# Reshaping a nanobody against a Rhodothermus BON domain

Our target was a BON domain-containing protein from Rhodothermus, possibly a single domain of it: MTLGHSPSPSHTASDHALALRLARVLEQIPACAIHVYVVEGHVTLCGRVASEDVLTQLLERVRTTPGVRSVKSSVHVLSTTPPISPLGI

Our starting binder was this nanobody of 119 residues: QVQLQESGGGLVQAGGSLRLSCAASGTSISTNTMGWYRQAPGKQREWVAGITSGGIRLYADFVKGRFTISRDNAKNTVFLQMNSLKPEDTAVYYCNRFDEELDEPSFPWGKGTQVTVSS

Structure prediction before any mutation:
């Protein structure tokens, strides 16, 4: 009972559908080790990306996906960022 | 005929670990989004985790950090590594293919594998 008929009571079914929409969006982005957690439209992302430009693109795509109410990100930019901190952490 | 065979369940004490397997026959799963679901007595079956053909891993919030989904396409098998198990994880666990066009699981359900976590 999931197709277009799950207003408030079936949060897990709605979360699953949102997670899959996000997965389709994220597969278009060159990123690695991405894990997505969803509860009631609140999205947590973990993983790594190669550059700040990719991170900005990823977060914008996630925020604009239908059903997303908020985004918390633990996605980090990897070693190719050349600031004083050599590993970007 | 597609058949799914879940295995790897058992009785384990709280804090313990189990690794579930889901072997598929009758079709290749490599191009499919696969998922794990669970059903405790008296409750509806609920989604636990998913993995897309592209390797994006998806989780319901209640298992964040404790379970990891993976797949081995050469063995036509999906896995669920369950760590830090709690009594509330006690359920029959099932795998299935998620049909993204229908937004629902689409293969015949297997028998599942029982996970029982004692305190």
């Amino acid at each position: 009972m999931t197709l277009g008929h799950s207003p408030s009571p079936s949060h897990t079914a709605s979360d699953h559908a949102l997670a899959l929409r996000l997965a389709r969006v994220l597969e278009q982005i060159p990123a690695c080790a991405i894990h997505v957690y969803v509860v009631e439209g609140h999205v947590t992302l973990c993983g790594r990306v190669a550059s700040e430009d990719v991170l900005t693109q990823l977060l914008e795509r996630v925020r604009t996906t239908p059903g997303v109410r908020s985004v918390k990100s633990s996605v980090h930019v990897l070693s190719t960022t050349p600031p004083i901190s050599p590993l970007g952490i | 005929q597609v058949q799914l065979q879940e295995s790897g369940g058992g009785l384990v004490q709280a804090g313990g670990s189990l690794r579930l397997s889901c072997a598929a026959s009758g079709t290749s799963i490599s191009t499919n989004t696969m998922g794990w679901y669970r059903q405790a007595p008296g409750k509806q079956r609920e989604w636990v985790a998913g993995i897309t053909s592209g390797g994006i891993r998806l989780y319901a919030d209640f298992v964040k950090g404790r379970f990891t989904i993976s797949r081995d396409n050469a063995k036509n098998t999906v896995f669920l590594q369950m760590n830090s198990l709690k009594p509330e994880d006690t359920a029959v666990y099932y795998c299935n293919r998620f049909d993204e066009e229908l937004d629902e699981p689409s293969f015949p359900w297997g028998k599942g594998t029982q996970v029982t976590v004692s305190s």

The site combined a target helix with a neighboring strand. With each chain numbered sequentially, rather than by an antibody scheme, the binder's CDR2 residues Arg57 and Tyr59 made backbone hydrogen bonds with target Val36, while binder Leu58 lay between strand and helix. Along that helix, binder Tyr37, Trp47 and Phe98 met target His16, binder Glu100 formed a salt bridge with target Arg24, and binder Thr52 hydrogen-bonded to target Glu27.

All structures and outcomes came from comparing computer predictions, and none was measured. Each variant was built on and judged against the parent, meaning the best design up to that point.

## F107Y

We began in CDR3, where binder Phe107 had no steady contact with the target. Changing it to tyrosine was computed to be favorable, and this variant became the parent. Tyr107 made no steady contact either, so its contacts did not explain the gain.

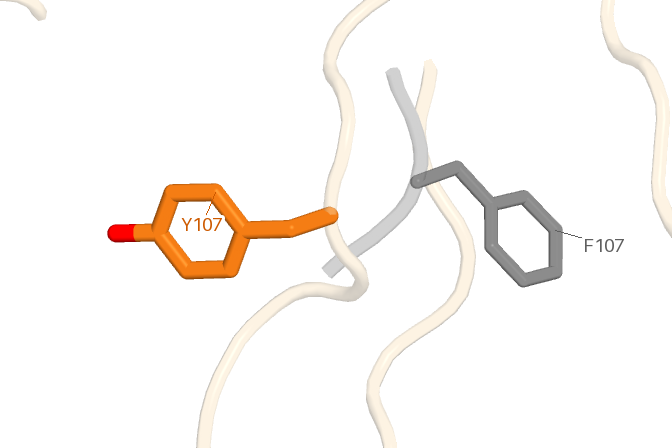
F107Y is shown with the old side chain gray and the new one orange; target residues, blue in the close-ups, were too distant to draw here. The close-ups each come from a single predicted structure, whose polar contacts are dashed; the discussion ignores those that don't recur across predictions.

## S53G/L58A

In CDR2, binder Ser53 grazed target Glu27, while binder Leu58 rested against target Ala19, Leu20, Ala23 and Val36. Trimming both was computed to be unfavorable, and the parent stayed. Gly53 still grazed the glutamate, but Ala58 reached only target Ala19, and the parent's backbone bonds to target Ile34 and Val38 disappeared. Poorer filling of the nonpolar groove may have loosened the strand pairing.

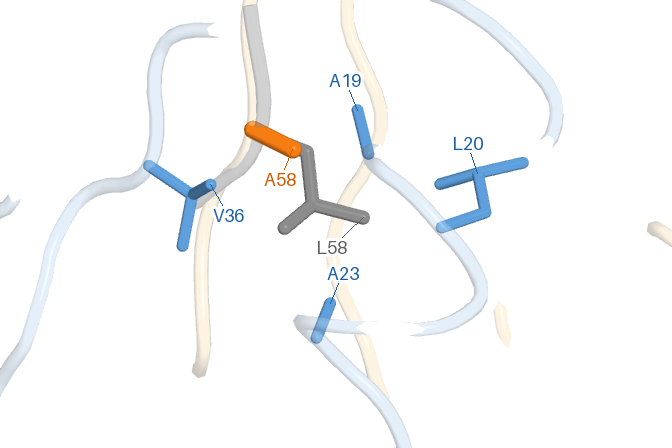
L58A is shown with target Ala19, Leu20, Ala23 and Val36.

## L58V/Y59N

This variant changed the binder's groove-filling Leu58 together with Tyr59, which lay against target His35 and Tyr37 and paired with the backbone of target Val36 and Val38. The computed effect was strongly unfavorable. No reliable binding pose emerged, perhaps because shortening adjacent side chains removed too much packing.

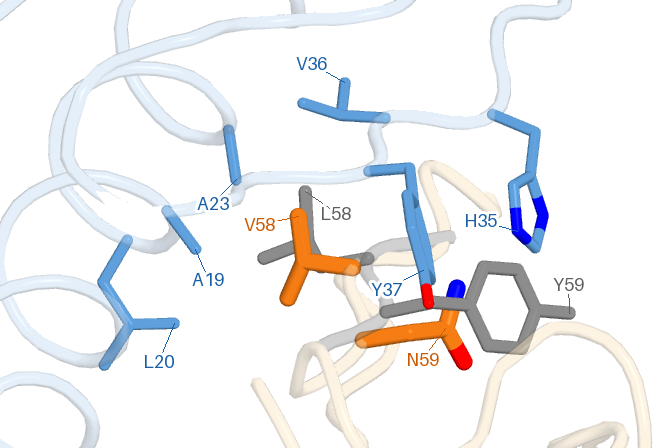
L58V/Y59N appears beside target Ala19, Leu20, Ala23, His35, Val36 and Tyr37.

## L58A/Y59S

The same binder pair, spanning the target's helix and strand, next became alanine and serine. This was computed to be unfavorable. Ala58 touched target Ala19 and Val36, and Ser59 hydrogen-bonded to target His35, but the pose shifted and backbone bonds to target Ile34 and Val38 were lost. The new polar contact apparently could not make up for the shorter pairing.

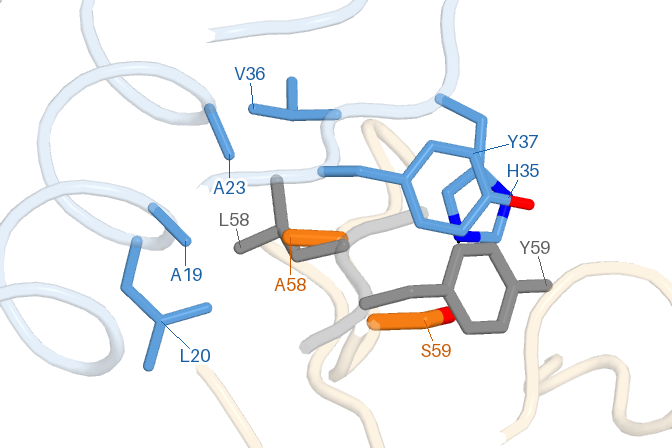
L58A/Y59S is drawn with target Ala19, Leu20, Ala23, His35, Val36 and Tyr37.

## T52I/Y59V

Branched nonpolar residues replaced binder Thr52, a hydrogen-bond partner of target Glu27, and binder Tyr59, which covered target His35 and Tyr37. The pair was computed to be highly unfavorable, and the binder could not be placed with confidence. Losing the threonine hydroxyl, the aromatic ring or both could have been responsible.

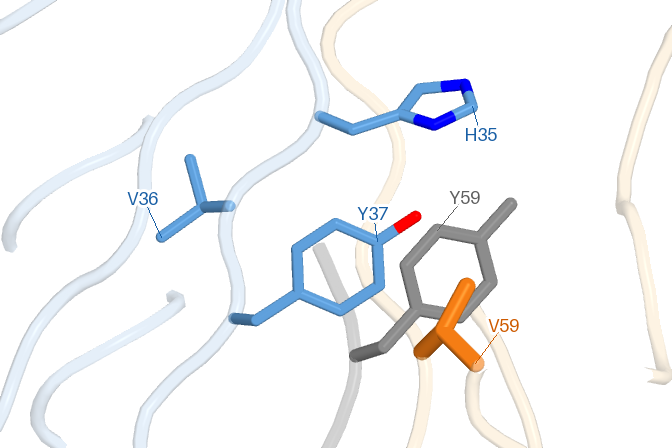
Y59V is shown near target His35, Val36 and Tyr37.

## S53A/L58K

Here binder Ser53, at the edge of target Glu27, became alanine, and binder Leu58, in the target's nonpolar groove, became lysine. The result was computed to be strongly unfavorable, with no dependable pose. The cost of burying a charge was a plausible cause, although the lysine was not tested alone.

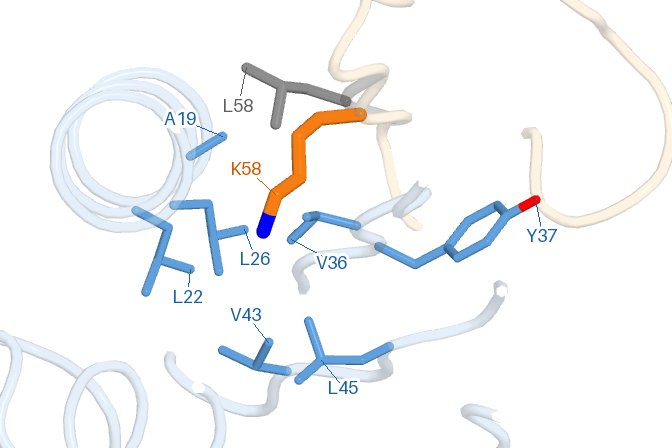
L58K, laid onto the parent's pose, is shown among target Ala19, Leu22, Leu26, Val36, Tyr37, Val43 and Leu45.

## T33M/S53T

Binder Thr33 in CDR1 and Ser53 in CDR2 only brushed target Leu20 and Glu27, respectively. Enlarging both was computed to be about neutral, so neither substitution was kept. Met33 packed against target Leu20 and Ala23, Thr53 stayed peripheral, and binder Phe98 lost touch with target His16. Gains and losses along the helix may have canceled.

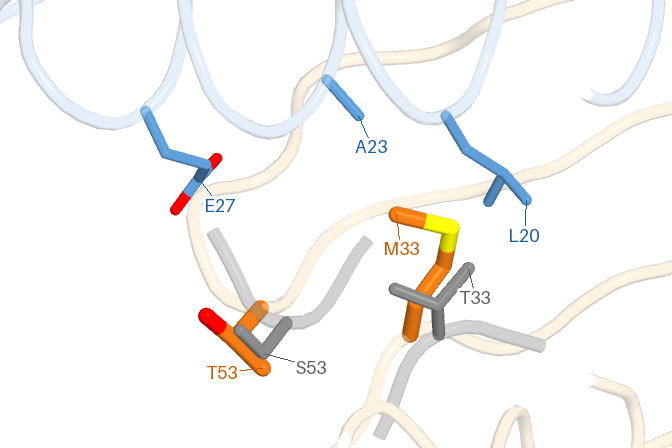
T33M/S53T appears with target Leu20, Ala23 and Glu27.

## L58S/F98I

This time binder Leu58, in the groove, changed along with Phe98, which leaned on target His16 and Leu20. The computed outcome was essentially unchanged, and the parent stayed. Ser58 scarcely reached target Ala19 and Val36, and Ile98 kept only target Leu20. Meanwhile, target His16 gained a hydrogen bond from binder Tyr37 and packing from binder Pro105. These may have compensated; in this combination, at least, leucine was dispensable.

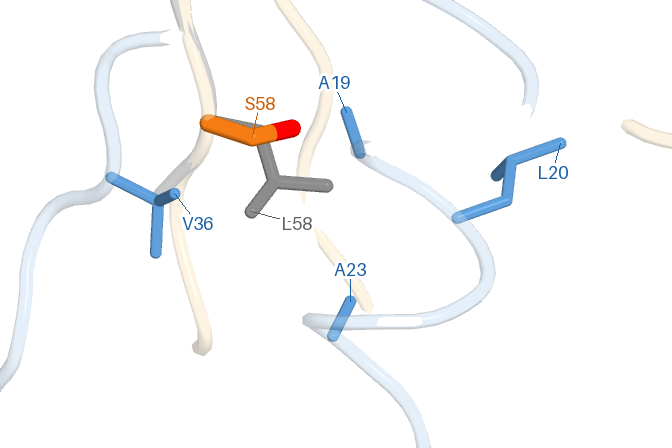
L58S is drawn beside target Ala19, Leu20, Ala23 and Val36.

## I56L/R57W

Binder Ile56 touched target Leu26 and Glu27, while binder Arg57 lay on target His35 and paired with the backbone of target Ile34 and Val36. Substituting leucine and tryptophan was computed to be very unfavorable. With no trustworthy pose, there were no contacts to explain why.

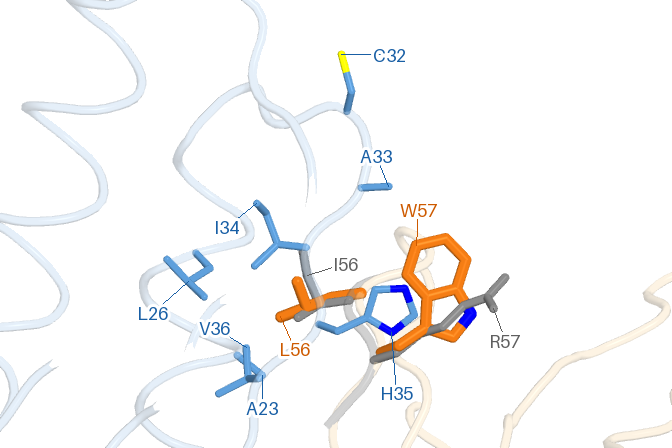
I56L/R57W is shown with target Ala23, Leu26 and Cys32 through Val36.

## I56R/L58I

Arginine replaced binder Ile56, beside target Leu26 and Glu27, and isoleucine replaced binder Leu58 in the groove. Together they were computed to be strongly unfavorable, leaving the pose uncertain. Despite the nearby glutamate, a long charged side chain may have fitted poorly on this largely nonpolar surface, and the altered branching at 58 may also have mattered.

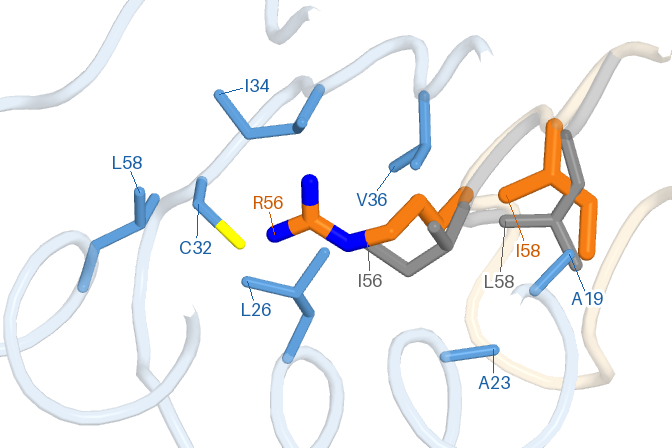
I56R/L58I, laid onto the parent's pose, appears with target Ala19, Ala23, Leu26, Cys32, Ile34, Val36 and the target's own Leu58.

## R57L/F98L

Binder Arg57, on target His35, and binder Phe98, on target His16 and Leu20, both became leucine. The computed effect was unfavorable. Both leucines kept those packing partners, but position 57 lost its backbone bond to target Ile34. Weaker strand pairing was one possible reason, though the substitutions were not separated.

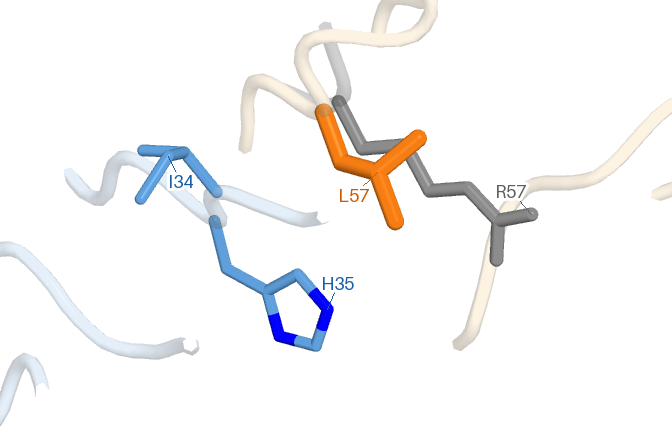
R57L is shown beside target Ile34 and His35.

## R57Y/Y59E

Binder Arg57 and Tyr59 flanked target His35, pairing with the strand from target Ile34 to Val38. Exchanging them for tyrosine and glutamate was computed to be highly unfavorable. No convincing pose was found, possibly because a carboxylate was a poor replacement for the ring at 59.

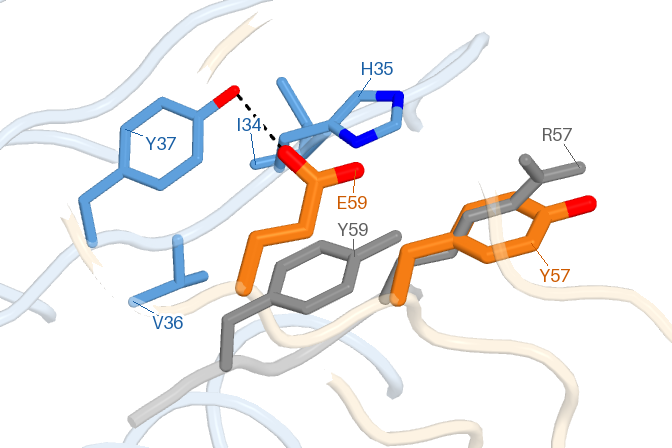
R57Y/Y59E is drawn with target Ile34, His35, Val36 and Tyr37.

## S53G/Y59N

Glycine replaced binder Ser53, which skimmed target Glu27, and asparagine replaced binder Tyr59, over target His35 and Tyr37. This variant was computed to be strongly unfavorable. Asn59 kept both neighbors and hydrogen-bonded to the histidine, yet both it and binder Asp61 lacked the parent's backbone bonds to target Val38. As with serine earlier, this suggested that tyrosine helped hold that end of the pairing together.

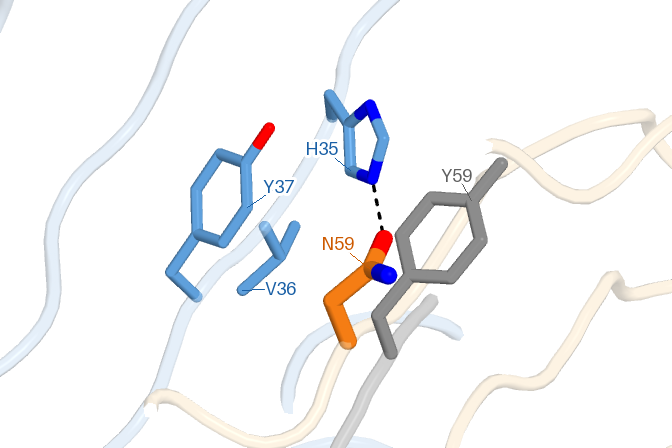
Y59N appears next to target His35, Val36 and Tyr37.

## I56P/R57W

Binder Ile56, against target Leu26 and Glu27, became proline, while binder Arg57, on target His35, became tryptophan. The combination was computed to be favorable and joined Tyr107 in the new parent.

Pro56 nestled against target Ala23, Leu26, Ile34 and Val36. Trp57 spread over target Ala33, Ile34 and His35 while preserving the backbone bonds, so broader nonpolar packing probably helped. The earlier I56L/R57W variant differed only at 56, which showed how much that residue mattered alongside tryptophan.

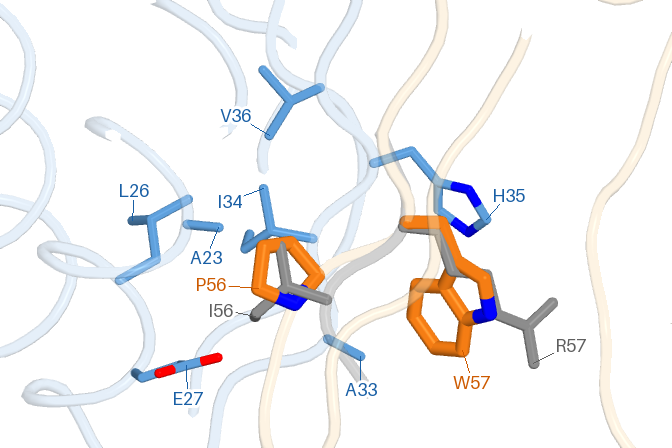
I56P/R57W is shown with target Ala23, Leu26, Glu27 and Ala33 through Val36.

## G55T/P56I

Binder Gly55, which hardly touched target Glu27, became threonine, and binder Pro56, between the target's helix and strand, returned to isoleucine. This was computed to be favorable, and both substitutions were carried forward.

Thr55 hydrogen-bonded to the backbone of target Cys32, packed against target Ala33 and paired its own backbone with target Ile34. Ile56 touched target Ala23, Leu26 and Ile34. Extending the strand pairing was a likely benefit, and both new residues suit an extended backbone, but neither could take sole credit.

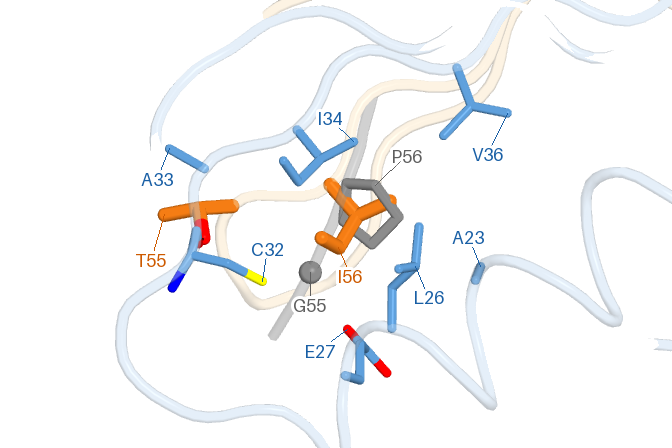
G55T/P56I is drawn with target Ala23, Leu26, Glu27, Cys32, Ala33, Ile34 and Val36.

## W57L/F98L

Leucines replaced binder Trp57, over target Ala33 and His35, and binder Phe98, against target His16 and Leu20. The computed result was strongly unfavorable. Leu98 kept its partners, but Leu57 no longer reached target Ala33, and target Ile34 lost its bond to binder Thr55 and its packing with binder Ile56. A broad ring at 57 may have supported those neighbors.

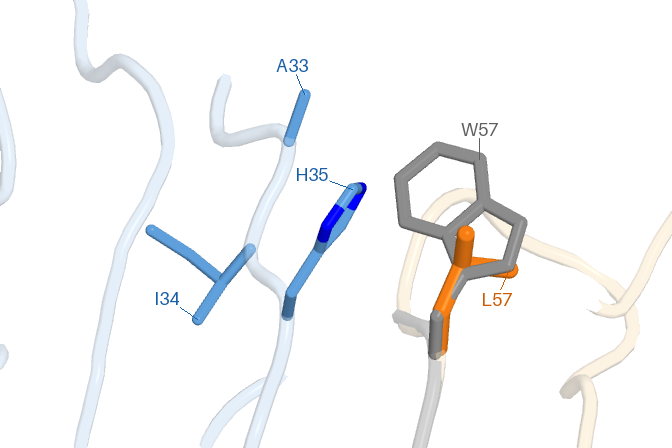
W57L appears beside target Ala33, Ile34 and His35.

## T52Y/W57F

Binder Thr52, bonded to target Glu27, became tyrosine, and binder Trp57, on target Ala33 and His35, became phenylalanine. The pair was computed to be roughly neutral, and the parent was retained. Tyr52 kept the hydrogen bond and added packing against target Ala23 and Arg24, while Phe57 preserved the tryptophan's contacts. Binder Thr55 and Ile56 lost some contact with the strand, perhaps offsetting the gain.

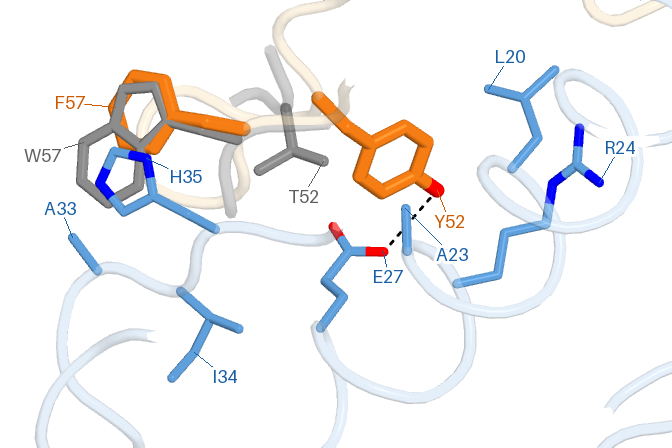
T52Y/W57F is shown with target Leu20, Ala23, Arg24, Glu27 and Ala33 through His35.

## T33I/T55G

Isoleucine replaced binder Thr33, just within reach of target Leu20, and glycine replaced binder Thr55, which engaged target Cys32, Ala33 and Ile34. This variant was computed to be unfavorable. Ile33 packed against target Leu20, but Gly55 only skimmed the strand, without threonine's hydrogen bonds. That loss probably outweighed the added helix contact.

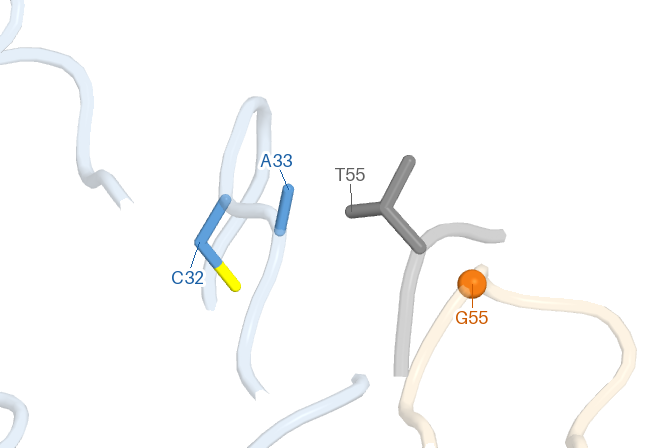
T55G is drawn near target Cys32 and Ala33.

## G55T/R57W/F107Y and what the target wanted

The best design overall carried G55T/R57W/F107Y, with isoleucine restored at 56. It was computed to be far more favorable than the start, with a confidently predicted interface.

Its sequence was: QVQLQESGGGLVQAGGSLRLSCAASGTSISTNTMGWYRQAPGKQREWVAGITSGTIWLYADFVKGRFTISRDNAKNTVFLQMNSLKPEDTAVYYCNRFDEELDEPSYPWGKGTQVTVSS

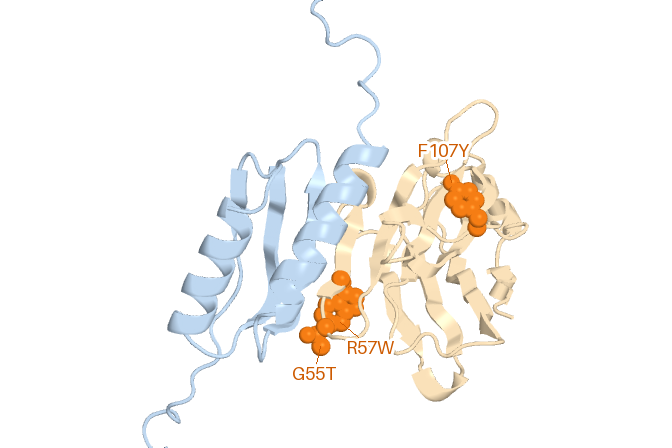
The final complex is shown with the target pale blue, the binder pale orange and the G55T/R57W/F107Y side chains as orange spheres.

Above all, the predictions favored a binder whose CDR2 and adjoining Asp61 hydrogen-bonded along the target backbone from Cys32 to Val38. On the binder, that went with threonine at 55, an aromatic ring at 57 and tyrosine at 59. Between them, isoleucine or proline at 56 and leucine at 58 filled the nonpolar groove, although serine at 58 was tolerated alongside F98I.

Along the helix, the favored design kept binder Tyr37, Trp47 and Phe98 around target His16, a hydroxyl at binder position 52 for target Glu27, and binder Glu100 opposite target Arg24. Binder Tyr107 was preferred without an evident contact, whereas extra packing from binder position 33 brought no net gain in the pairs tried.

The predictions argued against small or charged replacements for binder Tyr59, positive charges at 56 or 58, leucine at 56 beside Trp57, and leucines at both 57 and 98. Because those substitutions all came in pairs, each warning applied most firmly to the combination tested.